Biochemist: The target is a bacterial MaoC family dehydratase: MTAPTSTSLVGTELPDLHPDEVTRATLALFAGASGDHNPIHIDTDAARAAGFDDVLAHGMLSMAFLGRLVTSWVPLGAVRSLKARFSAMTPVHARPHCTGRVTAVEQGADGELLARIALAVRLADGTLTVRGEAVVAADSLPTT

The starting binder is a 64-residue minibinder: DDDDDDELDLLAGHDAEFEFDKDGNVKVTLRGSPKFARSALAALGLIFDAEEFAKLRIRIEVVR

Predicted structure:
């Protein structure tokens, strides 16, 4: 079966991802792994002194959520880029919802057909915490 | 390029981009401080299993 055309892919909403709850343990483990020990991620008293309700995630944890979303669709070898822009903090106990929609299919410089995918992470209340974009080999995307 | 980069820059601290090629090279571009380089590595470790991660050749660049 031939790969879908560029027109048939644009607008496709790819399978979403619901990562596990962001727990205090999640935040502590990421602080250790990342070496970013800013106490707003770890110590509730420090987070409140800085003006937050409670501890919150490192922004880069959400980059990991987006990366896991993309690799749930395609293998590593098919990924060309992943970028993220952070727009709100992710609080402890969040249950993020990660989504992707194909916005364009275009030919790259080497003739490879590429899919551009708009990415988002939202909290249960609808708050957008991360907006991103992936570029992947278009023929690697699952067919419906 | 990054025209809406002024929101949440204190709290998020970074825009991040990972670029991959077919040979296992990953270029990590961080806007802001080099102190977030290890956070980018930690994120890559959560995305890829140990075998996949071990095949990567990672270059980190910090830009303003």
């Amino acid at each position: 079966m031939t790969a879908p055309t560029s027109t048939s892919l644009v607008g496709t909403e790819l399978p979403d991802l619901h990562p596990d709850e962001v727990t205090r343990a999640t935040l502590a483990l990421f602080a250790g792994a990342s070496g970013d020990h800013n106490p707003i991620h770890i110590d509730t008293d420090a987070a409140r002194a800085a003006g937050f309700d409670d501890v919150l995630a490192h922004g880069m944890l959400s980059m990991a959520f987006l990366g896991r979303l993309v690799t749930s669709w395609v293998p590593l070898g098919a990924v060309r880029s992943l970028k993220a822009r952070f727009s709100a903090m992710t609080p402890v106990h969040a249950r993020p919802h990660c989504t992707g929609r194909v916005t364009a299919v275009e030919q790259g410089a080497d003739g490879e057909l590429l899919a551009r995918i708009a990415l988002a992470v939202r909290l249960a209340d609808g708050t957008l915490t991360v907006r991103g974009e992936a570029v992947v080999a278009a023929d690697s995307l699952p067919t419906t | 390029d990054d025209d809406d980069d002024d929101e949440l820059d204190l709290l998020a601290g970074h825009d991040a981009e990972f670029e991959f090629d077919k040979d296992g090279n990953v270029k990590v571009t961080l806007r802001g401080s080099p102190k977030f380089a290890r956070s980018a590595l930690a994120a890559l470790g959560l995305i890829f299993d140990a075998e996949e991660f071990a095949k990567l050749r990672i270059r980190i660049e910090v830009v303003r």

Where do they meet?

Structural biologist: The binder's first strand pairs with the target strand running from Arg80 to Phe86, while its second helix lies against target Phe30, Met60 and Ala64. Every structure and binding effect here, however plausible, is computed rather than measured. Each candidate mutates the template, meaning the best binder so far.

Biochemist: Will the target be bound less tightly after Asp15Gly and Phe20Asp?

Structural biologist: Yes, far less tightly, by prediction, so the template stays. Binder Asp15 forms a salt bridge with target Arg85, and Phe20 rests against target Leu76, Val79 and Arg80. The candidate has no reliable placement, so its contacts are unknown. A flexible glycine in the strand and a charge facing a greasy patch could both hurt.

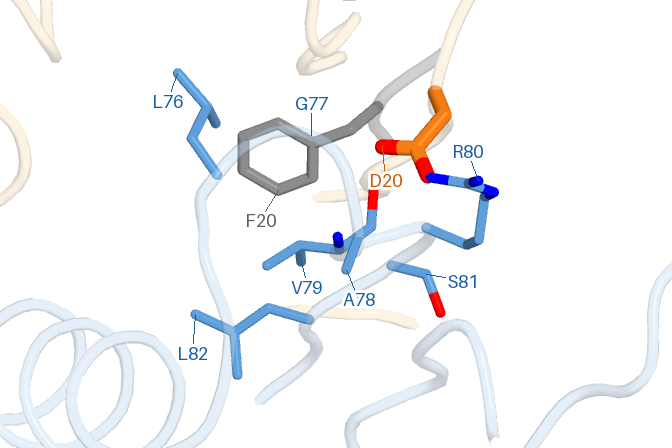
Phe20Asp, overlaid on the template's pose near target Leu76, Val79 and Arg80, with the old side chain gray, the new orange and target residues blue. Dashes in these pictures mark polar contacts in a single prediction; the discussion ignores those that don't recur across predictions.

Biochemist: Tell me plainly whether Phe18Tyr with Phe48Val helps or harms binding.

Structural biologist: Neither, as modelled, so we keep the template. Tyr18 loses side-chain contact with target Leu82 but retains the backbone hydrogen bond and still meets target Met63. Val48 gives up target Thr71 and keeps Leu76. The remaining hydrophobic packing apparently suffices.

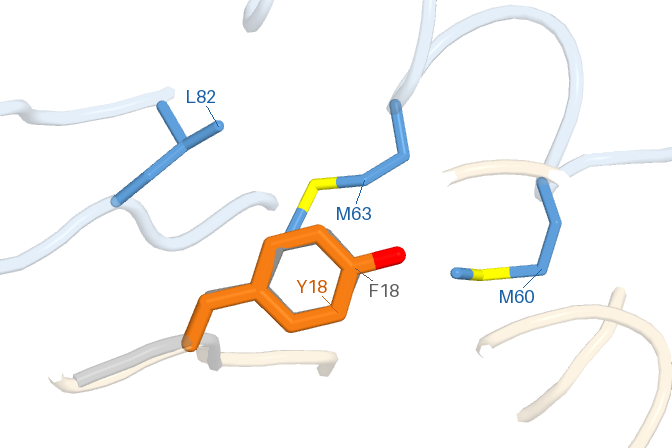
Phe18Tyr beside target Met60, Met63 and Leu82.

Biochemist: If the template acquires Asp4Asn and Leu11Phe, which way would binding move?

Structural biologist: Probably nowhere; the prediction is flat, and neither is kept. Position 4 has no lasting target contact either way. Phe11 loses leucine's contact with target Met89, which suggests that contact matters little.

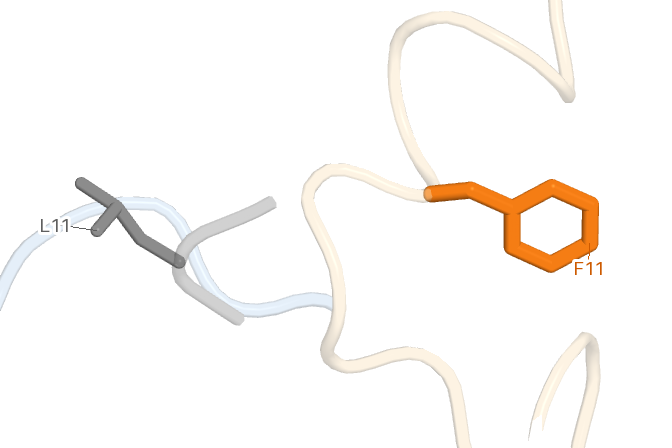
Leu11Phe, with the old binder overlaid on the new pose and no target residue near enough to draw.

Biochemist: Does the Ala43Tyr, Ile47Thr candidate gain or lose affinity?

Structural biologist: It loses a great deal of predicted affinity and is dropped. Both original residues touch target Ala64. Tyr43 also reaches target Met60 and Met63, but Thr47 keeps only target Gly67, and binder Phe18 loses its packing against target Met63 and Leu82. The bulky ring may crowd its neighbours, while threonine offers less hydrophobic surface.

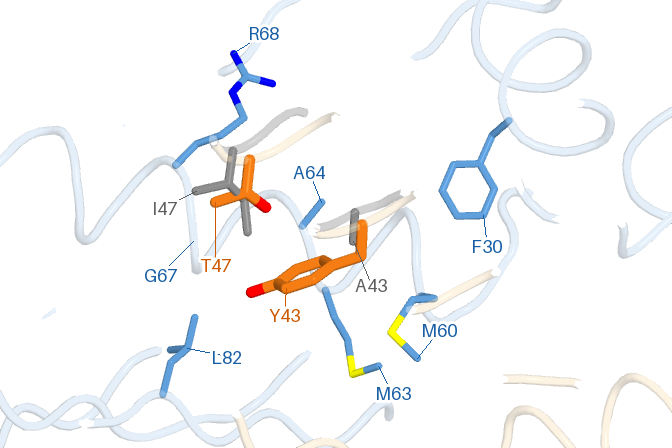
Ala43Tyr and Ile47Thr near target Met60, Met63, Ala64 and Gly67.

Biochemist: Is the Asp15Thr, Ala16Val candidate going to bind worse?

Structural biologist: No, it is predicted to bind better and becomes the template. Thr15 trades the salt bridge to target Arg85 for contact with target Lys83. Val16 keeps alanine's contact with target Met60 and backbone bond to Ala84, and adds Met63 and Phe86. Both new residues are beta-branched, which suits strands, and valine plausibly fills hydrophobic space, though their contributions can't be separated.

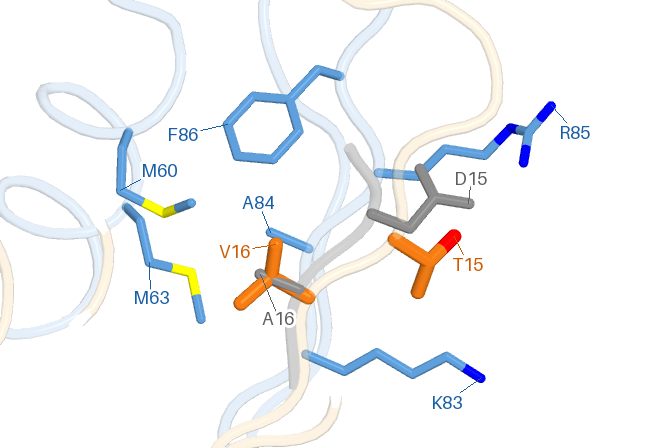
Ala16Val and Asp15Thr among target Met60, Met63, Lys83, Arg85 and Phe86.

Biochemist: Will the grip loosen after Phe18His and Phe20Leu?

Structural biologist: Yes, the predicted binding is much weaker, so both phenylalanines stay. His18 still meets target Met63 and Leu82, even adding a hydrogen bond to the latter's backbone. Leu20 keeps target Val79 and Arg80 but exchanges Leu76 for Ser81. I infer that a more polar ring, a shorter reach, or both, suit this hydrophobic surface poorly.

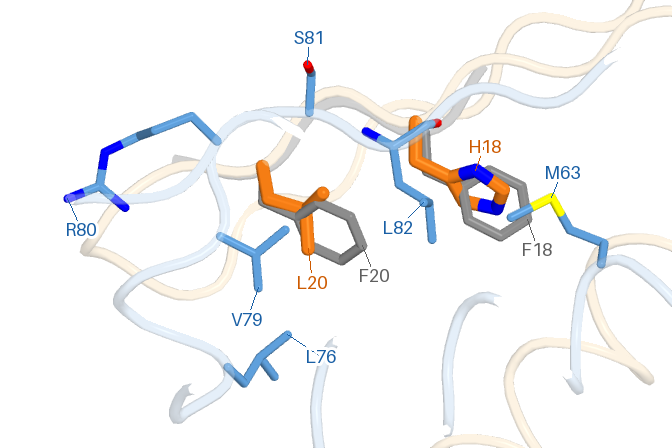
Phe20Leu and Phe18His against target Met63, Leu76, Val79 and Leu82.

Biochemist: Do Leu11Val and Glu17Gln help or harm?

Structural biologist: Neither, really, in the prediction, and the template stands. Val11 keeps target Met89 and swaps Gly59 for Ser87 and Ala88. Gln17 still lies against target Lys83 and adds a hydrogen bond to Ser81, so the negative charge seems dispensable.

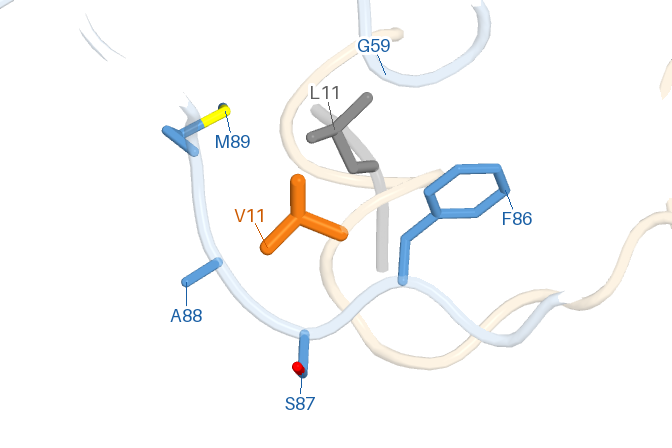
Leu11Val near target Gly59, Ser87, Ala88 and Met89.

Biochemist: Suppose the template takes Glu19His and Leu46Arg. Where does binding go?

Structural biologist: It is expected to stay level, so neither carries forward. Position 19 only grazes the target either way. Arg46 retains leucine's contacts with target Phe30 and Ala64 and adds Leu61; its long aliphatic stem may stand in for leucine.

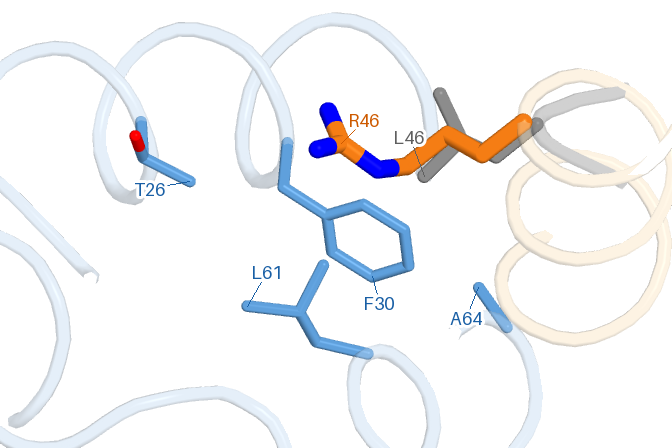
Leu46Arg beside target Phe30, Leu61 and Ala64.

Biochemist: Explain whether Leu10Thr with Ser39Asp gains or loses affinity.

Structural biologist: It gains predicted affinity and is the new template. Leu10 touches target Ile40 and Met89, whereas Thr10 just brushes Met89. Position 39 leaves target Met60 and sits against target Asp36, a like charge. Those contacts don't explain the gain. Elsewhere, binder Phe36 picks up target Phe86 and binder Lys22 forms a salt bridge with target Glu112, so a subtle repositioning may be responsible.

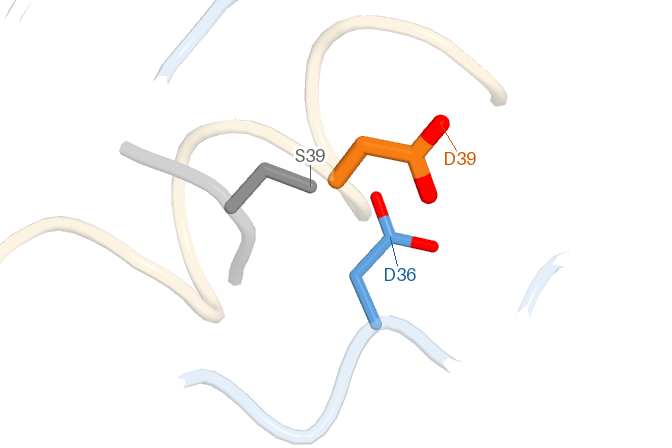
Ser39Asp beside target Asp36, with the old binder overlaid on the new pose.

Biochemist: Will the Asp9Ser, Leu11Gly candidate bind worse?

Structural biologist: No, about equally in the model; the template is unchanged. Position 9 holds no stable target contact. Leu11 lies against target Gly59, Phe86 and Met89, while glycine merely skims Ser87. That side chain apparently contributes little.

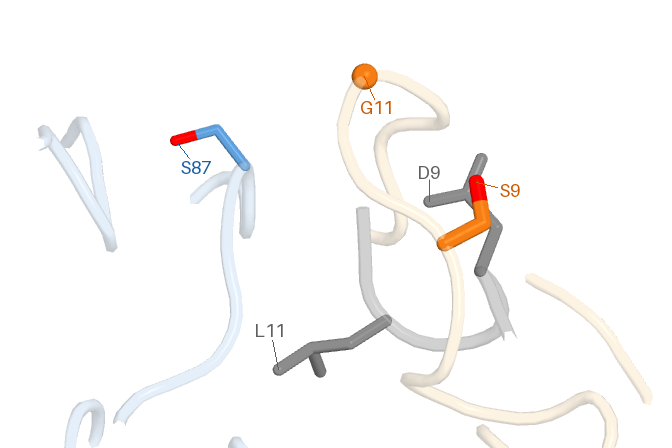
Leu11Gly and Asp9Ser with target Ser87, the old binder overlaid on the new pose.

Biochemist: Is the target held less tightly after Asp39Glu and Phe48Leu?

Structural biologist: Yes, less tightly by prediction, so both are discarded. Glu39 remains near target Asp36 and extends to Ser34, His58 and Met60. Leu48 keeps target Leu76 but loses Gly67, Thr71 and Leu82, and binder Phe36 parts from target Phe86. Since valine was tolerated at 48 in an earlier template, the longer acid may be the problem, but neither mutation is isolated.

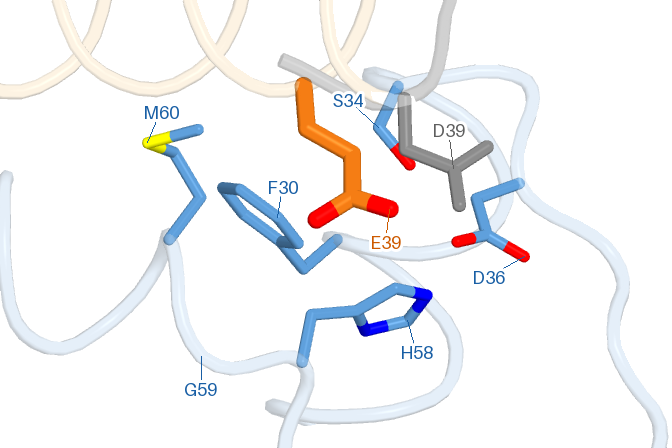
Asp39Glu near target Ser34, Asp36, His58 and Met60, with the old binder overlaid on the new pose.

Biochemist: Plainly, does Phe18Thr with Phe53Met help or harm?

Structural biologist: It harms predicted binding severely, and the template stays. Thr18 hydrogen-bonds to the backbone of target Leu82 but no longer reaches target Met63. Phe53 only grazes target Leu76, and methionine makes no lasting contact. The missing ring at 18 is the likelier cause, though position 53 could affect the binder's fold.

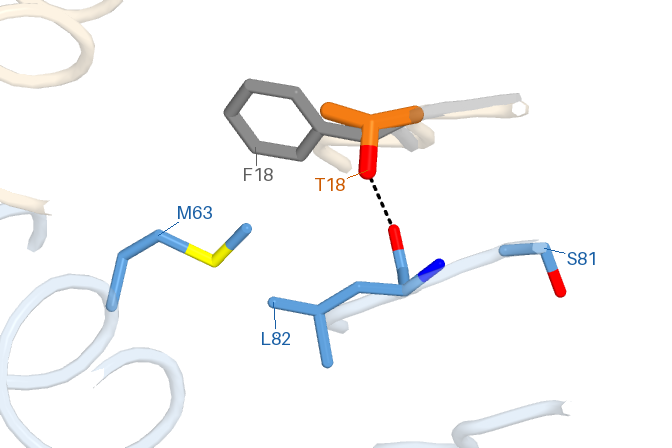
Phe18Thr beside target Met63, Ser81 and Leu82.

Biochemist: If the template acquires Asp9Ser and Ala12Val, which direction does binding take?

Structural biologist: Most likely neither; computed binding is level, so they aren't kept. Ser9 again makes no steady contact. Ala12, in a loop, brushes target Phe86, and valine rests on Ser87 instead, apparently too peripheral to matter.

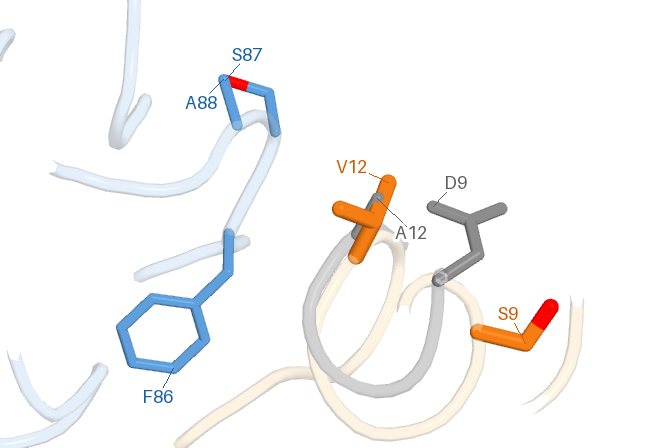
Ala12Val and Asp9Ser, shown with target Phe86, Ser87 and Ala88.

Biochemist: Do Glu17Phe and Phe36Glu gain or lose affinity?

Structural biologist: They lose heavily in the prediction and are set aside. Phe17 keeps target Lys83 and adds Ser81. Binder Glu36 gives up the ring's contact with target Phe86 and lies near the negative target Asp36, and the whole binder shifts. Exchanging aromatic packing for repulsion is a plausible cause, though Phe17 may contribute.

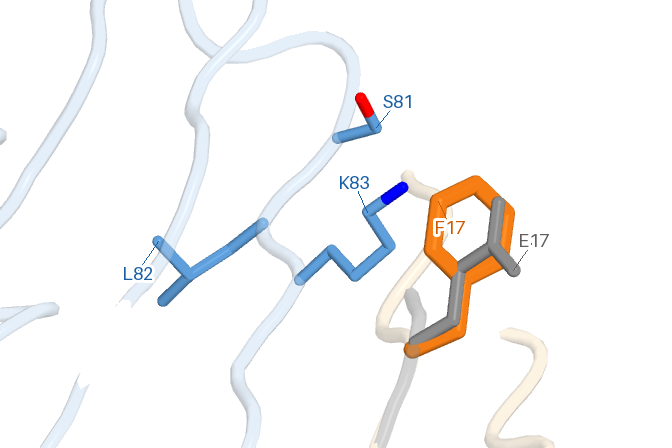
Glu17Phe beside target Ser81, Leu82 and Lys83.

Biochemist: Is the Ala12Trp, Ala40Pro candidate going to bind worse?

Structural biologist: Yes, it is predicted to bind worse, so the template holds. Trp12 reaches target Ser87 and Ala88, beyond alanine's light touch on Phe86. Pro40 loses alanine's contact with target Met60, and binder Phe36 moves from target Phe86 to Met60. Proline may distort the helix, although tryptophan's bulk could also interfere.

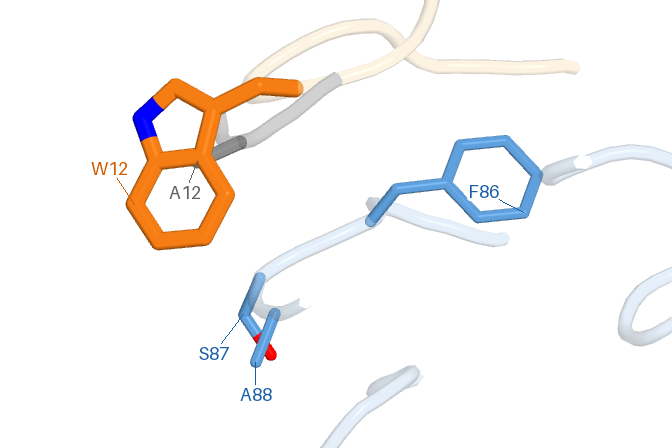
Ala12Trp near target Phe86, Ser87 and Ala88.

Biochemist: Will binding be less tight after Leu11Ile and Lys22Leu?

Structural biologist: No, it is modelled as equally tight, and neither is adopted. Ile11 preserves the contacts with target Gly59, Phe86 and Met89. Leu22 loses lysine's salt bridges to target Asp110 and Glu112, but also removes a positive charge beside target Arg80, so the effects may cancel.

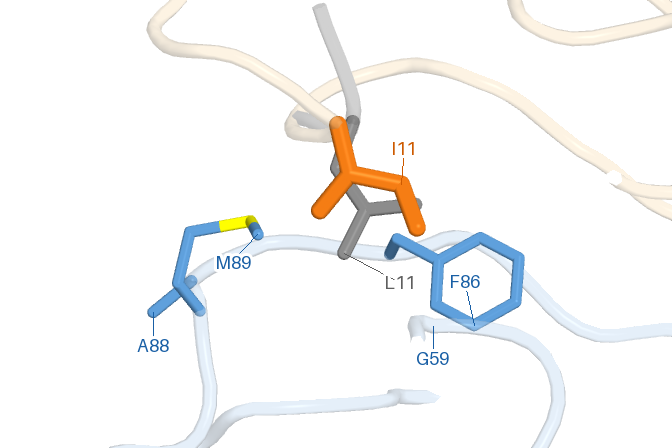
Leu11Ile among target Gly59, Phe86, Ala88 and Met89.

Biochemist: Which design comes out best overall?

Structural biologist: The template carrying Leu10Thr, Asp15Thr, Ala16Val and Ser39Asp. It is predicted to bind far better than the start, with a confidently modelled interface. Its sequence is: DDDDDDELDTLAGHTVEFEFDKDGNVKVTLRGSPKFARDALAALGLIFDAEEFAKLRIRIEVVR

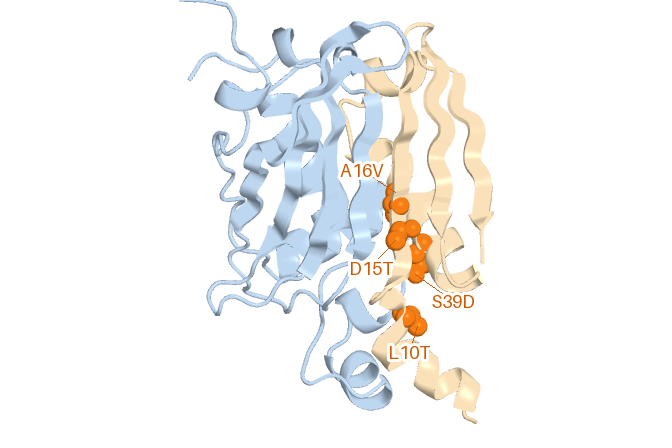
The whole final complex, target pale blue and binder pale orange, with side chains that differ from the start as orange spheres.

Biochemist: So what does this target want from a binder?

Structural biologist: The predictions favor a strand hydrogen-bonded to the backbone of target Arg80, Leu82, Ala84 and Phe86, with hydrophobic side chains alongside. In the binder, that means valine at 16 against target Met63 and Phe86, next to threonine at 15; phenylalanine or tyrosine at 18 on target Met63; and phenylalanine at 20 reaching target Leu76 and Val79.

On the binder's helix, they favor phenylalanine at 36 against target Phe86, alanines at 40 and 43 by target Met60, and isoleucine at 47, followed by a hydrophobic residue at 48. Aspartate at 39 with threonine at 10 is favored too, for unclear reasons. Binder positions 4, 9, 11, 19, 22 and 46 tolerate the substitutions tried.

Avoid polar or smaller replacements at 18, 20 and 47, glutamate at 36 or 39, bulk at 43 and proline at 40. Each warning is an inference from paired mutations, and additional contacts alone don't ensure better predicted binding.